The target is a DUF4258 domain-containing protein from Bacillaceae.

Target sequence: MKGKKKEIIKQIQKVLLNKDGIIRVGKHTKDHFIDRGYVRGDIVRCILSGQLNEVQIGWNFRLEKYTPKFVIEGKDLDDNPMVVVLSQDMENIYSVVTIMPPHDRSRFKNCI

Starting nanobody, numbered sequentially along the chain: EVQLVESGGGLVQAGGSLRLSCVASGIDFSTRKMAWYRQPPGNERDWVATIYFDATLYADSVKGRFTVSRDNAKNTLYLQMNSLEPEDTATYYCWDGNTQIWGQGTLVTVSS

The two are predicted to dock like this:
């Protein structure tokens, strides 16, 4: 399974670095991560620097069926750990299903 | 207005090295998908390398010989080309993924 996970993440990264590669972020997800201080660059860096942790099965609202979800552990723009969950909507398009912020809240202490 | 200006092209012998530069104005490089393409004489424009944040991807034909990098303080994209072959002869173009604009190109000629 380890060799297949490495191949899958390399393929996701190759798609995203291609001219036509797209990451979709829905309005609800976008509003949620802005409130937590994440920007699109954090998501992209996480995916491009990351490792595939696991593949889950989940409901894809766009395709109206159960599809693989790719759980990617990587780093945000500040080199903090971050998890991004992707689904593939089309050959060149991935959607962000969810984002998991860092566990250590000391980073956000001064924002309030 | 976004402008991309390539430089550093020229005549070089096979086995030699050359560094191309692409200076941009009107954009901030640090967060953008940027790429190098090349157009051999009489042929279509081919993808060479992409950089997006600190992630890079290369065409198989140049992997291990070419290195893409950038200096965000100078808004400059680089392509370091080593172990050049006659098949590397082409006009090299800088590309910005957000605006999808091209530079005017810089000619590289590799002689045997």
């Amino acid at each position: 399974m380890k060799g297949k996970k490495k191949e899958i993440i390399k393929q996701i990264q190759k798609v995203l670095l291609n001219k036509d590669g797209i990451i979709r972020v829905g309005k609800h997800t976008k509003d949620h991560f802005i409130d937590r201080g994440y920007v699109r660059g954090d998501i992209v860096r996480c995916i491009l620097s990351g490792q595939l942790n696991e593949v889950q099965i989940g409901w894809n609202f766009r395709l109206e069926k159960y599809t693989p979800k790719f759980v990617i552990e990587g780093k945000d723009l500040d080199d903090n750990p971050m998890v991004v969950v992707l689904s593939q909507d089309m050959e060149n398009i991935y959607s962000v299903v969810t984002i998991m912020p860092p566990h250590d809240r000391s980073r956000f202490k001064n924002c309030i | 207005e976004v402008q991309l200006v390539e430089s550093g092209g020229g005549l070089v012998q096979a086995g030699g090295s050359l560094r191309l530069s692409c200076v941009a104005s009107g954009i901030d490089f640090s967060t953008r998908k940027m790429a190098w393409y090349r157009q051999p004489p009489g042929n279509e424009r081919d993808w060479v390398a992409t950089i997006y944040f600190d992630a890079t991807l290369y065409a198989d034909s140049v992997k291990g010989r070419f290195t893409v990098s950038r200096d965000n303080a100078k808004n400059t994209l680089y392509l370091q080309m080593n172990s050049l072959e006659p098949e590397d002869t082409a006009t090299y173009y800088c590309w910005d993924g957000n605006t999808q604009i091209w530079g005017q190109g810089t000619l590289v000629t590799v002689s045997s």

All structures here are computed rather than measured, and every effect described rests on how a structure prediction model scores the interface.

In the first round the binder receives D28E in CDR1 and Y52W in CDR2, and it ranks better. Position 28 makes no consistent contact before or after. Y52 lies against the target's helical residues L17, V44 and L48, while W52 keeps only V44. A larger aromatic ring could suit this nonpolar patch, but the contacts do not explain the gain, and neither substitution is tested alone here. Both enter the current lead.

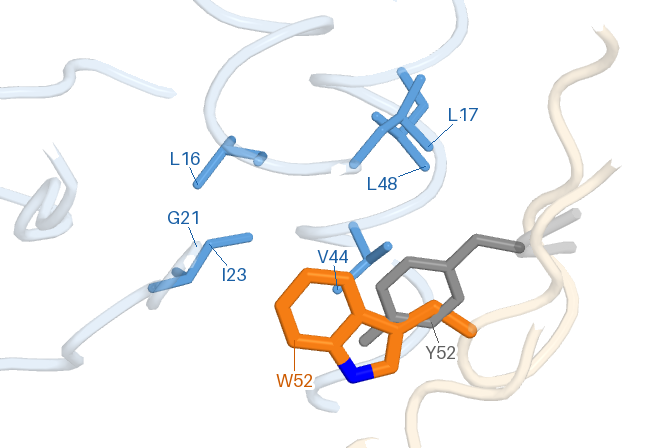
Y52W beside target L16, L17, I23, V44 and L48, with the old side chain gray, the new one orange and target residues blue. Throughout, dashed lines are the polar contacts of just the one model drawn; the discussion ignores those that don't recur across predictions.

Round two tries A55W in CDR2, which is predicted to bind far worse. The binder's alanine rests against target L48, and with tryptophan there the complex cannot be placed reliably. The site probably has too little room for an indole ring, and A55 stays.

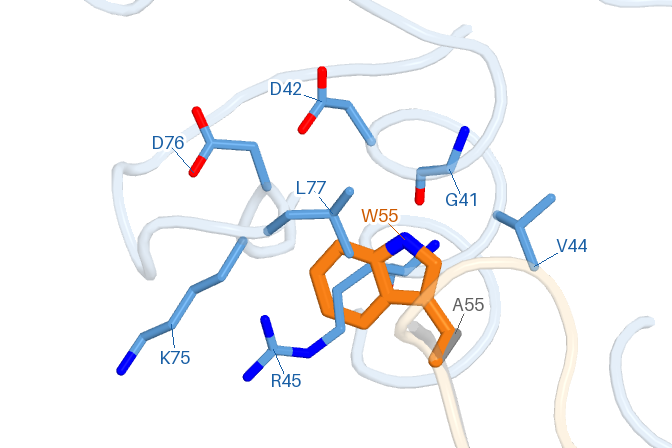
A55W, with the variant laid onto the earlier design's pose, near target G41, V44, R45 and L77.

The CDR2 substitutions W52L and L57V come next, with a strongly negative predicted effect. In the current lead, W52 touches target V44 and L57 touches target L17, whereas the variant has no dependable binding geometry. Both replacements are nonpolar but smaller, so lost reach is a plausible cause, though their shares cannot be separated. The pair is dropped.

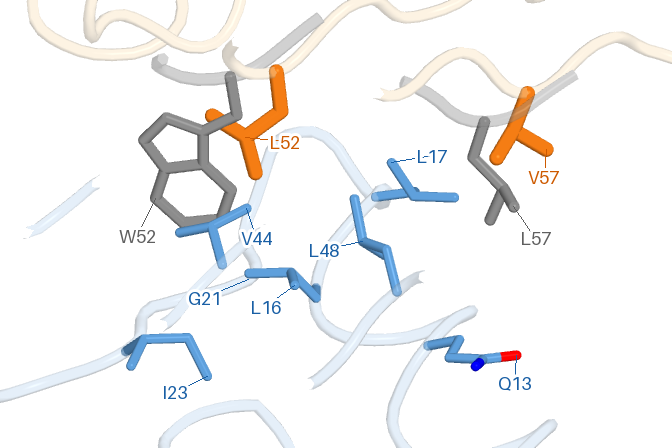
W52L and L57V among target L16, L17, I23, V44 and L48.

In round four, F53H in CDR2 ranks worse. The phenylalanine covers G41 and V44 on a target helix, and the histidine variant leaves the docking uncertain. A polar ring is likely a poor match for this surface, where it would give up water with little in return. The current lead is unchanged.

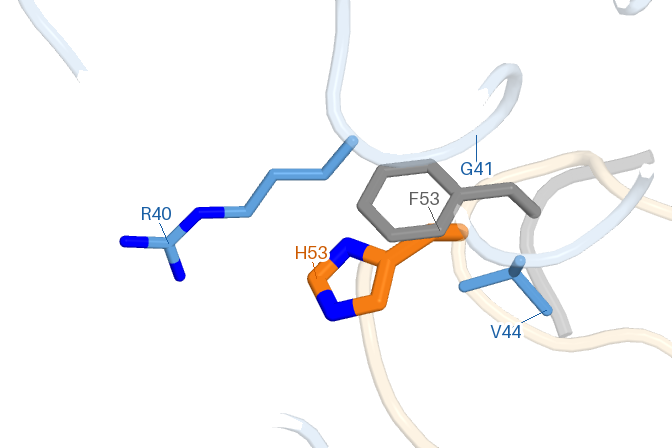
F53H beside target R40, G41 and V44.

Round five tests F53M at the same site, and this is predicted to strengthen binding. Methionine retains target G41 and V44 and also reaches R45, while the binder's W52 picks up target L16. A flexible nonpolar chain may follow the helix more closely than a rigid ring does. M53 is carried forward.

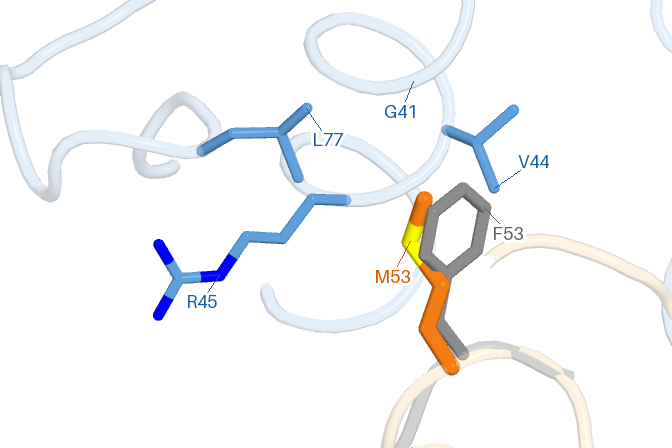
F53M, with the old binder laid onto the new pose, near target G41, V44, R45 and L77.

With T50Y and A55F, both in CDR2, the round six variant is far inferior by the score. The binder's T50 touches target L17 and hydrogen-bonds to its backbone, and A55 now sits against target L17 and L48. With aromatic rings at both sites, no convincing arrangement emerges. Crowding would agree with the A55W result, although the tyrosine's own effect is unknown. Neither is kept.

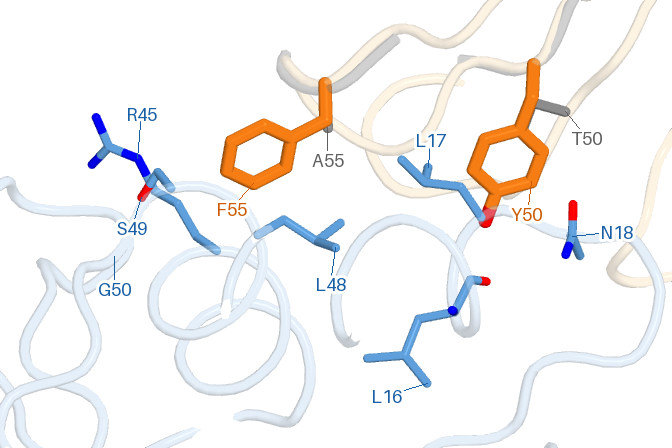
T50Y and A55F, with the variant laid onto the earlier design's pose, near target L16, L17, N18 and L48.

Round seven pairs W52T in CDR2 with W95L in CDR3 and ranks far worse. By this stage W52 spans target L16, L17, V44 and L48, along with I23 on a strand, while W95 leans on K19 in a target loop. The variant cannot be docked with confidence. Threonine seems too small to cover so broad a hydrophobic patch, but W95L may also contribute. Both are discarded.

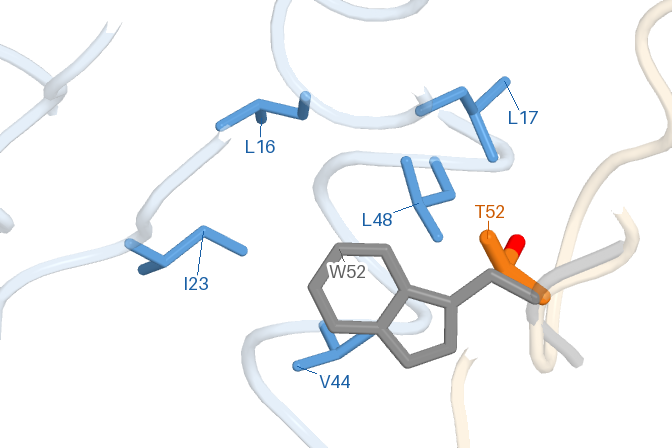
W52T, with the variant laid onto the earlier design's pose, beside target L16, L17, I23, V44 and L48.

For R32Q in CDR1 together with M53V in CDR2, the predicted effect is positive. Position 32 has no regular partner in either form. V53 gives up target G41 but holds V44 and R45, and the binder's D54 regains a salt bridge to target R45 that was present in the starting design. The compact valine may leave room for that pairing, and removing an arginine may ease the approach to a basic surface. Neither can be credited alone, and both join the current lead.

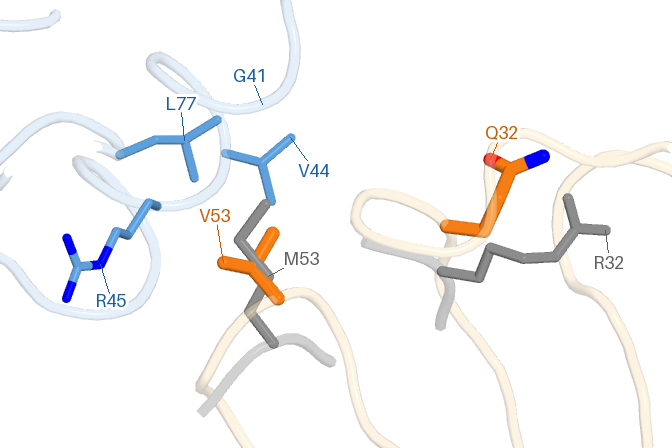
M53V and R32Q, shown with target G41, V44, R45 and L77.

Round nine introduces T31D in CDR1 and W95T in CDR3, and the design is superior by the score. T31 lies against target G41, whereas D31 only grazes R40 and G41. The smaller T95 loses the tryptophan's contact with target K19. These contacts do not account for the improvement, though a negative charge near R40 could help at a distance. Both substitutions are retained. Since W95 proves dispensable here, W52T becomes the likelier cause of the loss in round seven.

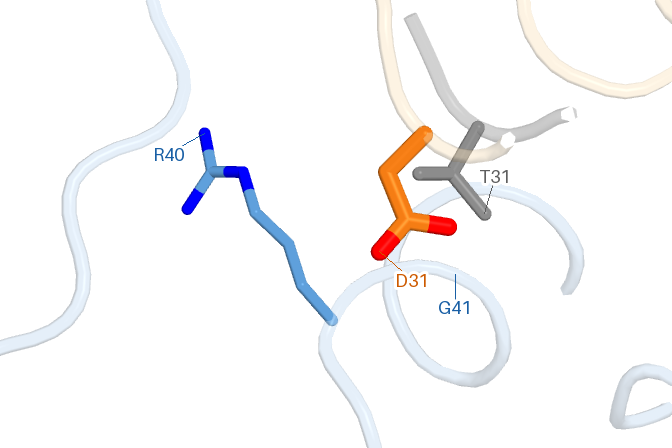
T31D next to target R40 and G41.

N98D, in CDR3, is predicted to weaken binding in round ten. The binder's asparagine hydrogen-bonds to the backbone of target K19, while aspartate makes no lasting contact. The two are nearly the same shape, but only the amide side chain can donate a hydrogen bond, which may be what this loop requires. N98 remains.

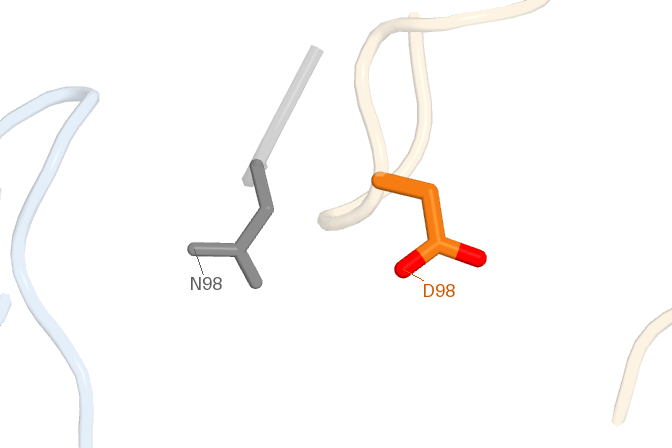
N98D, with the old binder laid onto the new pose and no target residue close enough to be drawn.

Round eleven makes the single CDR2 substitution V53T, which ranks far worse. Valine touches target V44 and R45, and threonine keeps only V44. Because the exchange replaces a methyl group with a hydroxyl at almost constant size, it points to polarity as the problem, as F53H also suggested. The current lead keeps valine.

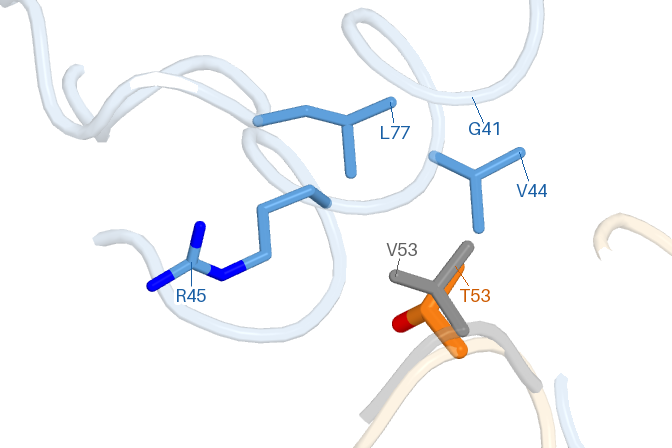
V53T beside target G41, V44, R45 and L77.

The combination of D54V in CDR2 and N98L in CDR3 is predicted to bind much worse. V54 merely brushes target R45 and S49, where the aspartate formed its salt bridge to R45. L98 loses the hydrogen bond to the backbone of target K19 and finds no other partner. Nonpolar side chains cannot reproduce either interaction, so both losses probably count. The variant is set aside.

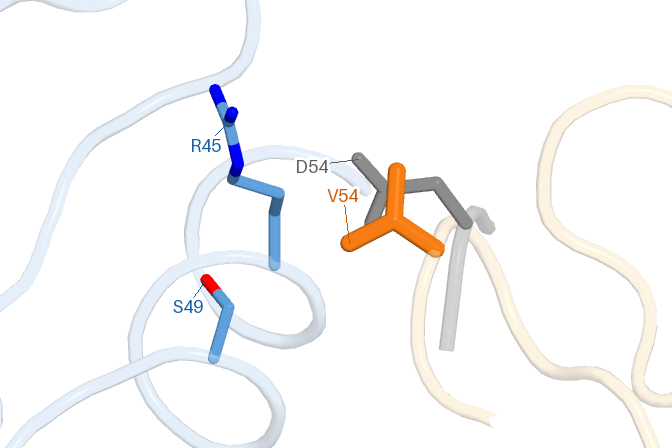
D54V near target R45 and S49.

In round thirteen, K33N in CDR1 and N98R in CDR3 have a large negative predicted effect. The binder's K33 lies along target L17 and hydrogen-bonds to the backbone of L16, N18 and G21, while N98 engages the backbone of neighboring K19. The variant's position on the target is unresolved. Asparagine is probably too short to replace the lysine, and arginine would bring a positive charge toward target K19. Either could be responsible, and neither is adopted.

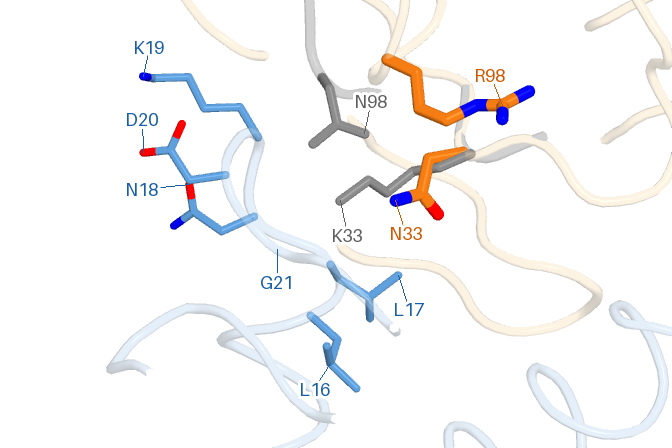
K33N and N98R, with the variant laid onto the earlier design's pose, along target L16, L17, N18, K19 and G21.

Round fourteen combines V53R in CDR2 with N98G in CDR3, and the result is far inferior by the score. No trustworthy complex is obtained. Arginine would put a positive charge where valine meets target V44 and R45, and glycine removes the amide that appears to hold the K19 backbone. Both readings fit the single substitutions at these sites. The current lead stands.

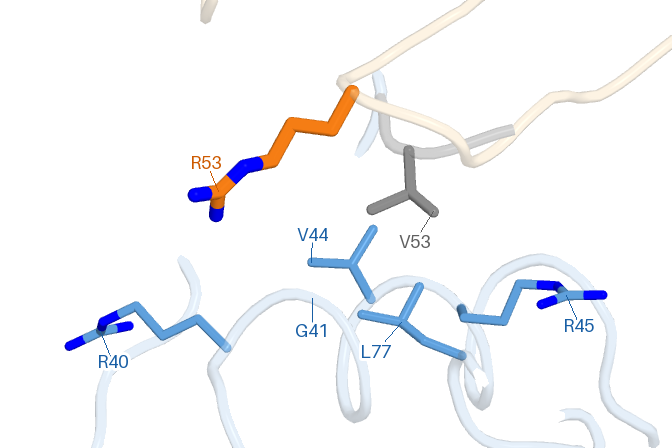
V53R among target R40, G41, V44, R45 and L77.

W52Y restores the starting residue in CDR2 in round fifteen, and it ranks worse. Tyrosine still meets target I23, V44 and L48, but touches L17 where tryptophan touched L16. Elsewhere, the binder's A55 loses target L17 and its T99 gains target K19. The larger ring system seems to fill the patch better, which also suggests that Y52W helped in the first round. W52 is kept.

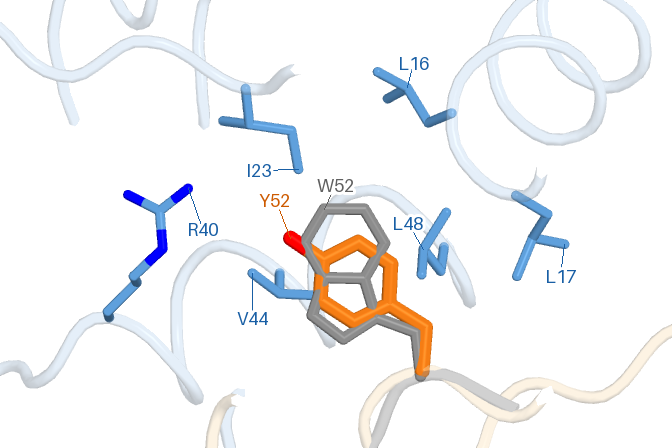
W52Y beside target L16, L17, I23, V44 and L48.

Round sixteen applies D31W in CDR1 and D54S in CDR2, and is predicted to weaken binding. W31 makes fuller contact with target R40 and G41 than the aspartate did, but S54 loses the salt bridge to R45 and has no steady partner. The added contact apparently fails to offset the removal of two negative charges near target arginines, although neither substitution is isolated. Both are rejected.

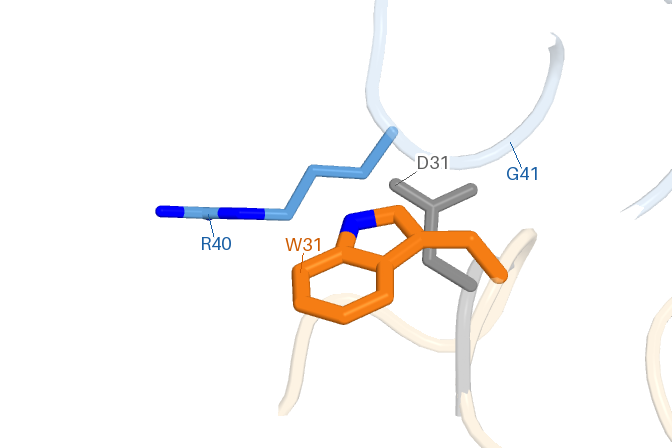
D31W against target R40 and G41.

The best design overall is the one from round nine, which carries D28E, T31D, R32Q, Y52W, F53V and W95T relative to the start. It ranks far better than the starting nanobody, and its predicted interface is of moderate confidence.

Final sequence: EVQLVESGGGLVQAGGSLRLSCVASGIEFSDQKMAWYRQPPGNERDWVATIWVDATLYADSVKGRFTVSRDNAKNTLYLQMNSLEPEDTATYYCTDGNTQIWGQGTLVTVSS

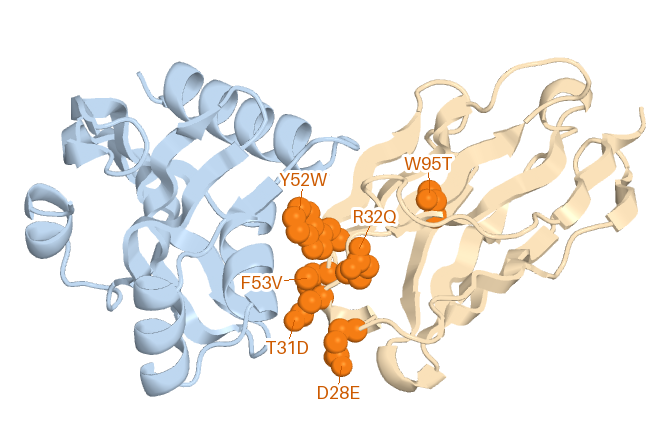
The whole final complex, with the target pale blue, the binder pale orange and side chains that differ from the start as orange spheres.

The predictions favor a binder whose CDR2 covers the target's hydrophobic patch of L16, L17, I23, V44 and L48. Binder position 52 does best with tryptophan, and position 53 with a nonpolar, nonaromatic side chain such as valine or methionine against target V44 and R45. The small T50 and A55, together with L57, complete the cover of target L17 and L48. Around this core, the favored design holds three polar anchors: K33 to the backbone of target L16, N18 and G21, N98 to the backbone of target K19, and D54 to the charge of target R45. The evidence for T50, L57, K33 and D54 comes only from their contacts and from paired substitutions, so it is less firm. The predictions argue against smaller residues at 52, polar or charged residues at 53, bulky rings at 55, and giving up the polar anchors, even for added nonpolar contact.